The target was the hemoprotein beta-component of a gammaproteobacterial sulfite reductase (NADPH), or a portion of it: MWQSHVAEVGLVGKAPDRYNLHLGGNKEGTRVPKMYKENISSAQILEELDLLVEQWSQDRKADEAFGDFVIRAGVVPEVLVSKRDFHA

The starting binder was an antibody Fv: VH: EVQLVESGGGLVQPGGSLRLSCAASGFTLSNYLMHWVRQAPGKGLEWVAATLASLGTSTYADSVKGRFTISADTSKNTAYLQMNSLRAEDTAVYYCARHLIFSPDWTFYWGQGTLVTVSS VL: DIQMTQSPSSLSASVGDRVTITCRASQSISNRVAWYQQKPGKAPKLLIYSASTLESGVPSRFSGSRSGTDFTLTISSLQPEDFATYYCQQDRLPLTFGQGTKVEIK

Structure prediction before any mutation:
Amino acid sequence: MWQSHVAEVGLVGKAPDRYNLHLGGNKEGTRVPKMYKENISSAQILEELDLLVEQWSQDRKADEAFGDFVIRAGVVPEVLVSKRDFHA
Amino acid sequence: EVQLVESGGGLVQPGGSLRLSCAASGFTLSNYLMHWVRQAPGKGLEWVAATLASLGTSTYADSVKGRFTISADTSKNTAYLQMNSLRAEDTAVYYCARHLIFSPDWTFYWGQGTLVTVSS
Amino acid sequence: DIQMTQSPSSLSASVGDRVTITCRASQSISNRVAWYQQKPGKAPKLLIYSASTLESGVPSRFSGSRSGTDFTLTISSLQPEDFATYYCQQDRLPLTFGQGTKVEIK
Repeated sequence: MWQSHVAEVGLVGKAPDRYNLHLGGNKEGTRVPKMYKENISSAQILEELDLLVEQWSQDRKADEAFGDFVIRAGVVPEVLVSKRDFHA
Repeated sequence: EVQLVESGGGLVQPGGSLRLSCAASGFTLSNYLMHWVRQAPGKGLEWVAATLASLGTSTYADSVKGRFTISADTSKNTAYLQMNSLRAEDTAVYYCARHLIFSPDWTFYWGQGTLVTVSS
Repeated sequence: DIQMTQSPSSLSASVGDRVTITCRASQSISNRVAWYQQKPGKAPKLLIYSASTLESGVPSRFSGSRSGTDFTLTISSLQPEDFATYYCQQDRLPLTFGQGTKVEIK
């Protein structure tokens, strides 16, 4: 089921093998992922996601999506999509 | 039925290169953490690398970092291991594995392996 | 990195014996341990995952348990087909394996 979490997780490339990891989006696109950690490697991203998904699997409410969980657990704040033009 | 079929192994000289393939069927590769694990003759198991195709992220064992590249082609449902600057100690059977680490069922499914021999 | 220290490295046993193999993790890893059986020339075969859950199709004589960072694979009554090498594995990244335990016929 990992493919269903792609909208809930975002990566922003900074340099070769350096990314900002964003969490807390939703599949509908009404909530954007919020920056969780900056300037981390691919290896660190996988380690962080493994840990967070383990926490989600243990503590999730029935039918709670990963993106909803990380907001409820206080890992990232909720950020709703605002209208924006393509120049932002 | 889940299947993983490794190919591309063979005999290569030190300093040479080889590309291994892991063709997956019965599941969508992009939904799993895909691994390469190797076993030198008469030795134990050693993790080599992993990739999550849906995010395009990868991680490597220190022993291969800078020499090996793991990748995936989701349109072909196939993972790859590009091995460069090969050394005698890279001689091993290379297994591809599917790892379901994003669910309560932390399971690991293995291919049959492909032999890489690095020798003069 | 998490080290998995497996013991013994080998053992000799007779058909019908109870066999116990242990792994100790160098730090807390919850229940994230798998056990594999490997016969010569073949890929590892999953026996136990999540420390104690039996994989489908694996005989019930195999069991796994956890006490803190100590993990145990037990074969309650060894059968002729159980002579093999056994590995534990922890599945946090980077993955690590025990050194293996060769179970030989006495």

The site lay mainly along the target helix spanning S42 to Q58, with V9 and L11 on a neighbouring strand. Initially, VH L33, L52, T57 and T59 gathered around the target's L46, as did VL L93. VH L55 reached the strand, VH F102 met the target's V53, and VL R32 and R92 formed salt bridges with the helix's acidic residues. Numbering is sequential along each chain, and residues without a VH or VL label belong to the target. All structures and effects on binding were computed, not measured.

Seemingly, the VH F102→N variant had far lower predicted affinity than the starting design. The phenylalanine had rested against V53, whereas with asparagine the binder could not be placed reliably. A small polar amide was probably a poor substitute for a ring on this hydrophobic surface.

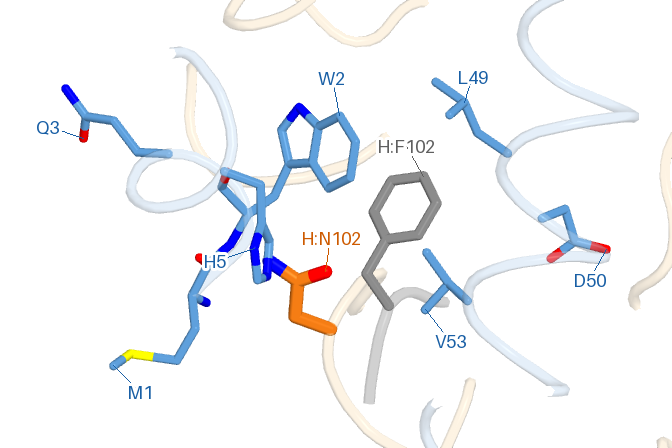
VH F102→N, overlaid on the earlier pose near L49, D50 and V53, with the old side chain gray, the new one orange and target residues blue. Each close-up shows one of several predicted models, with close polar atoms joined by dashes; the description keeps to bonds found in a majority of the models.

In comparison to the running best, the binder carrying VH T57→V + VL D91→G showed a predicted gain in affinity, and both replacements were kept. Valine retained the threonine's contacts with S42, I45 and L46, offering a methyl in place of a hydroxyl. The aspartate had made no stable contact, and the glycine only grazed D50. A greasier side chain by I45 or less negative charge near D50 might each have helped, but they were not tested separately.

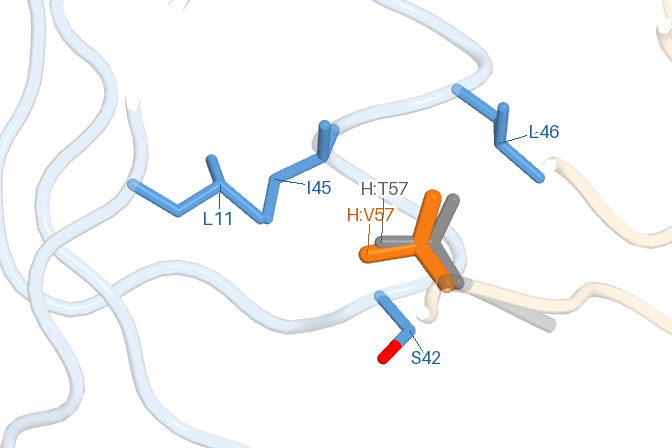
VH T57→V beside L11, S42, I45 and L46.

For VL S30→T, the model expected binding to hold roughly steady. Serine had touched E54 and hydrogen-bonded to Q58, while threonine bonded to E54 instead. One polar partner was apparently as good as the other, and serine stayed.

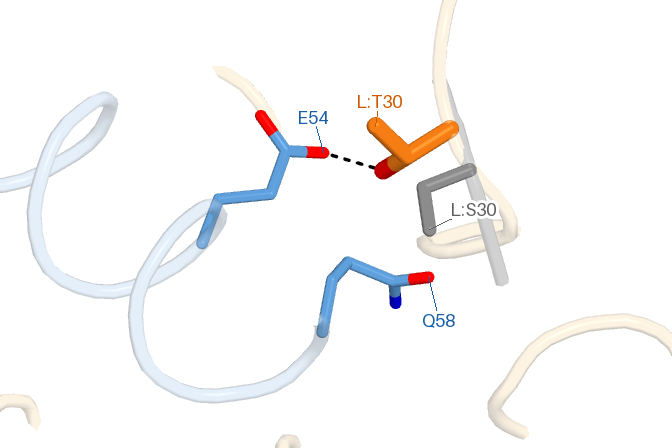
VL S30→T beside E54 and Q58.

When VH S54→L was introduced, the modelled complex was about as tight as before. Leucine settled against V6, which serine had only brushed, but this added hydrophobic contact with a target loop brought no evident benefit and was not adopted.

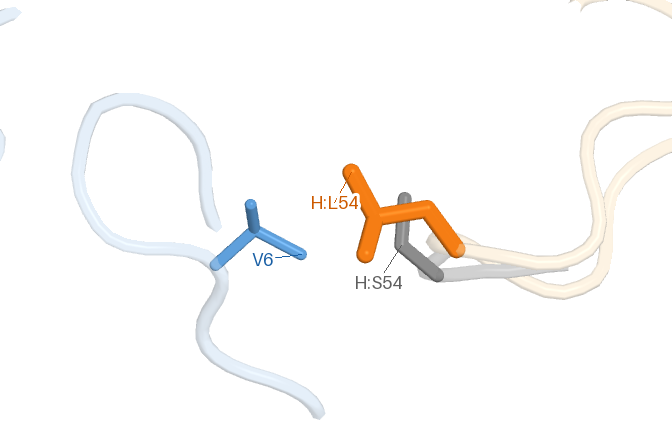
VH S54→L beside V6.

The predicted affinity of the VH S103→G + VL R32→E variant was lower than that of the running best. Arginine had formed a salt bridge and a backbone hydrogen bond with D50, whereas glutamate put a negative charge beside D50 and E54. Repulsion was a plausible cause, although the glycine may also have loosened CDR-H3, where VH P104 lost contact with W56 and S57.

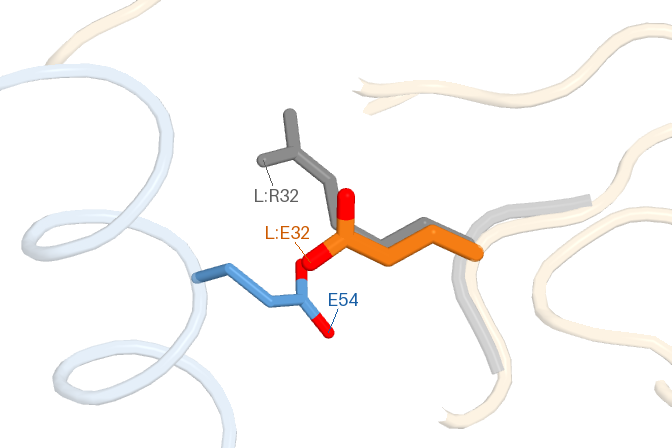
VL R32→E near E54, with the earlier binder overlaid on the new pose.

The binder carrying VH L52→I + VH P104→G showed a large predicted loss of affinity. Isoleucine still met L46, as leucine had. Proline, however, had lain against W56, S57 and R60, and glycine only skimmed the helix. Losing the ring's surface and rigidity seemed the likelier cause, though the pairing left this unproven.

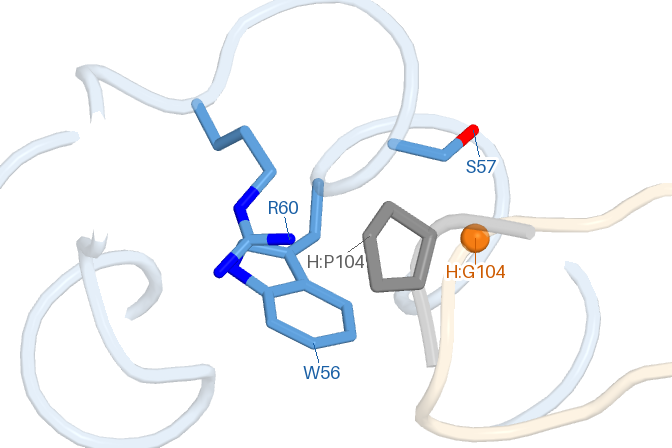
VH P104→G beside W56, S57 and R60.

For VH I101→F, the model expected binding to rise, and this variant became the running best. Isoleucine had hardly reached L46, L49 and V53, whereas phenylalanine pressed against them and against D50, apparently filling space along the helix's hydrophobic face. The backbone of VH S58 also gained hydrogen bonds to S42 and A43.

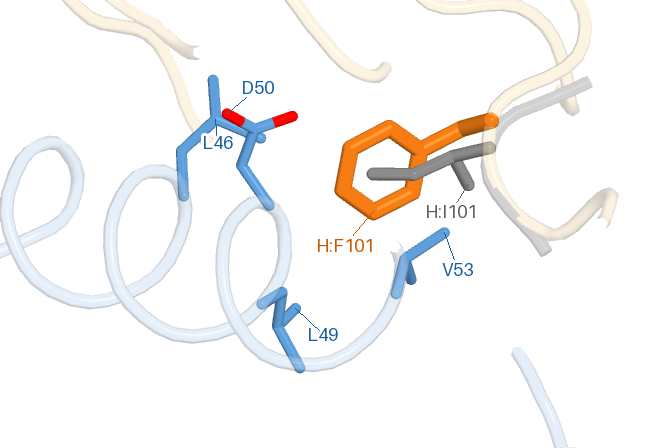
VH I101→F among L46, L49, D50 and V53.

When VL R92→Y was introduced, the modelled complex was weaker. Tyrosine made fuller contact with L51 and E54 than arginine had, but VH L33 left L46 and the VH S58 hydrogen bonds disappeared. A positive charge near D50 and E54 may have been worth more than the added packing.

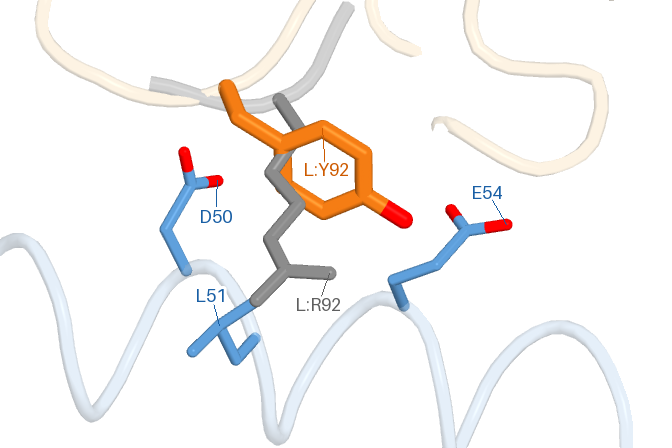
VL R92→Y beside D50, L51 and E54.

The VH A50→I variant likewise had lower predicted affinity than the running best. Both side chains made only glancing contact with L46, so the extra bulk bought nothing, while VH L33 lost L46 and VH S58 lost its hydrogen bonds. The branched side chain may have crowded its neighbours.

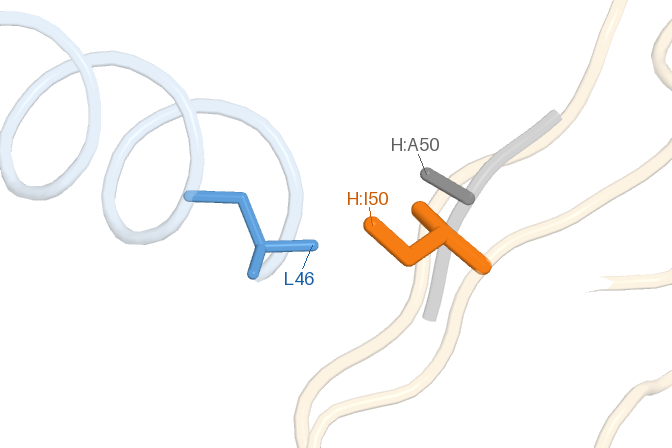
VH A50→I beside L46.

Relative to the running best, VH A50→I + VH F102→G gave a large predicted loss of affinity. In the running best, the phenylalanine sat among V6, V9, V53 and F66. Glycine merely brushed the helix, the isoleucine again scarcely reached L46, and the binder shifted. Since the isoleucine alone had cost less, removing the ring probably accounted for the further decline.

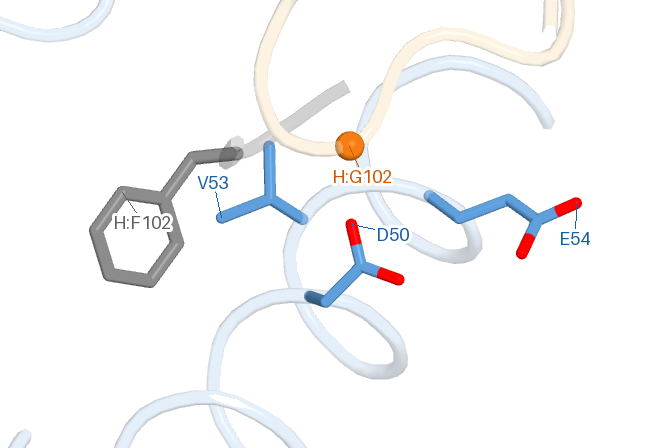
VH F102→G near D50, V53 and E54, with the earlier binder overlaid on the new pose.

For VL G91→A, the model expected binding to remain much the same. Alanine, like glycine, only grazed D50, so a methyl seemed tolerable here, and glycine was retained. The VH S58 bond to S42 vanished even in this neutral trial, a reason not to read much into its loss elsewhere.

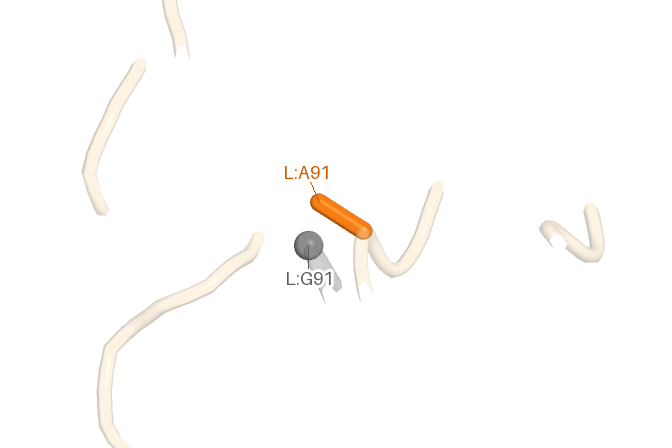
VL G91→A, with no target residue close enough to be drawn.

When VH F101→H was introduced, the modelled complex was far weaker. Histidine kept the contact with L49 but gave up those with L46, D50 and V53. Aromaticity alone seemed insufficient, as the smaller, more polar ring covered little of this patch.

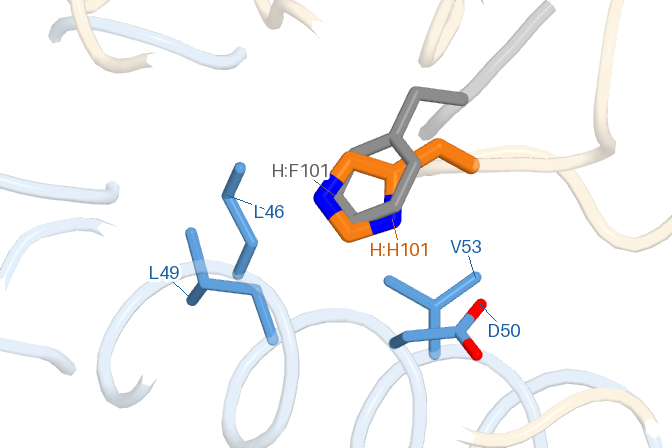
VH F101→H among L46, L49, D50 and V53.

Seemingly, the VH S103→R variant also had much lower predicted affinity than the running best. Serine had lightly touched V53 and W56, and arginine grazed V53 without finding a salt bridge. Its neighbours VH F101 and VH P104 lost V53 and R60, respectively. The neutral VL G91→A variant had lost these too, so the contacts did not explain so large a drop.

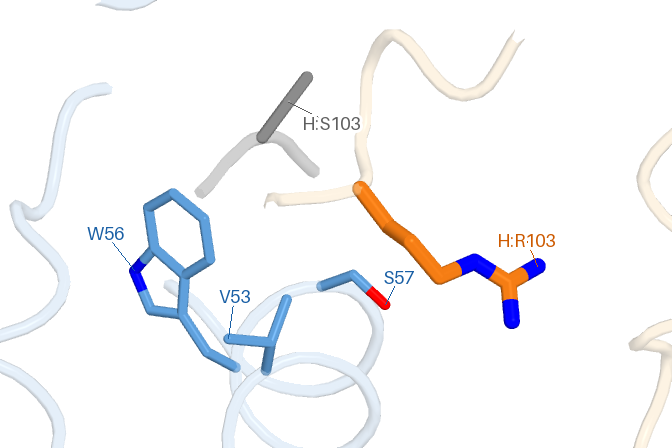
VH S103→R near V53, W56 and S57.

The binder carrying VL S30→G + VL L93→N showed a predicted loss of affinity. Glycine gave up the hydrogen bond that serine now made to E54, along with its contact with Q58. Asparagine preserved the backbone hydrogen bond to D50 but not the leucine's packing against L46 and D50. Either replacement could have been responsible.

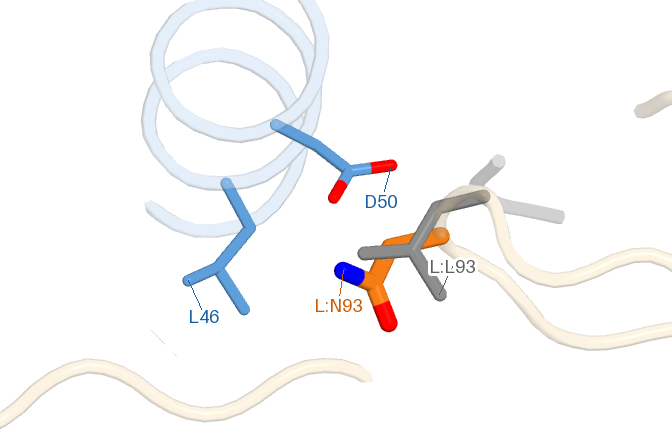
VL L93→N beside L46 and D50.

For VH F101→L + VH S103→E, the model expected binding to fall sharply. Leucine retained only a faint touch on V53, recalling the poor reach of the original isoleucine, and glutamate lost even the serine's light contacts. A charge at VH 103 may have added to the cost, as the arginine result suggested, but the two effects could not be separated.

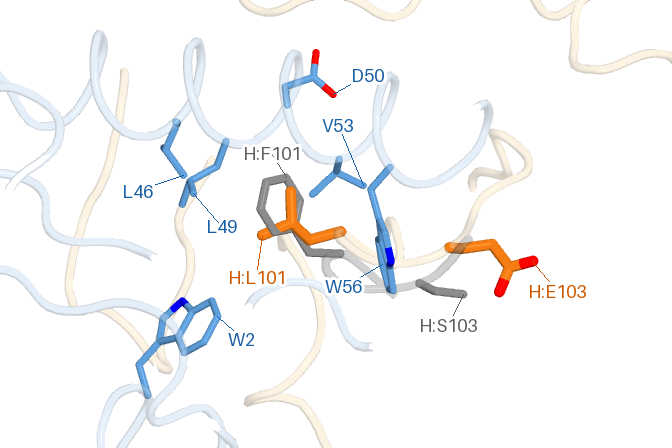
VH F101→L + VH S103→E near L46, L49, D50, V53 and W56.

When VH V57→Y + VH P104→S was introduced, the modelled complex was much weaker. Tyrosine met A43 in place of the valine's I45, while serine hydrogen-bonded to R60 but lost the proline's contact with W56. The binder shifted, perhaps because the tyrosine was too bulky, the loop too flexible, or both.

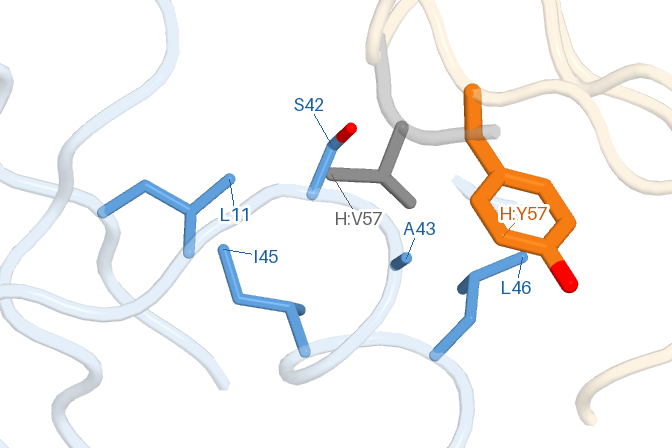
VH V57→Y beside L11, S42, A43, I45 and L46.

The best design overall carried VH T57→V + VH I101→F + VL D91→G. Its interface was modelled with confidence, and it was predicted to bind far better than the starting design: VH: EVQLVESGGGLVQPGGSLRLSCAASGFTLSNYLMHWVRQAPGKGLEWVAATLASLGVSTYADSVKGRFTISADTSKNTAYLQMNSLRAEDTAVYYCARHLFFSPDWTFYWGQGTLVTVSS VL: DIQMTQSPSSLSASVGDRVTITCRASQSISNRVAWYQQKPGKAPKLLIYSASTLESGVPSRFSGSRSGTDFTLTISSLQPEDFATYYCQQGRLPLTFGQGTKVEIK

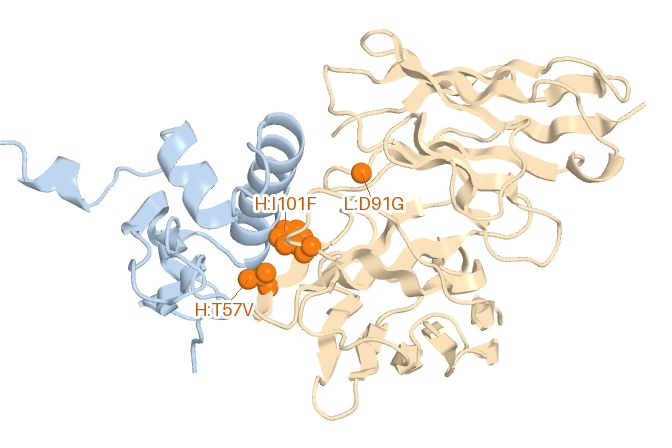
The whole final complex, with the target pale blue, the binder pale orange and the side chains that differ from the start as orange spheres.

For this target, the predictions favored a hydrophobic core built on two phenylalanines: VH F101 across L46, L49 and V53, and VH F102 among V6, V9, V53 and F66. Around L46 they favored moderately sized nonpolar side chains, namely VH L33, L52 and V57 and VL L93, with VH A50 left small. Proline appeared to suit VH 104, against W56, although it was only ever replaced in paired trials.

Facing the acidic D50 and E54, the predictions favored arginine at VL 32 and VL 92, serine or threonine at VL 30, and glycine or alanine at VL 91. They argued against smaller or polar substitutes for either phenylalanine, bulk at VH 50, a long charged side chain at VH 103 and, more tentatively, negative charge near D50 and E54.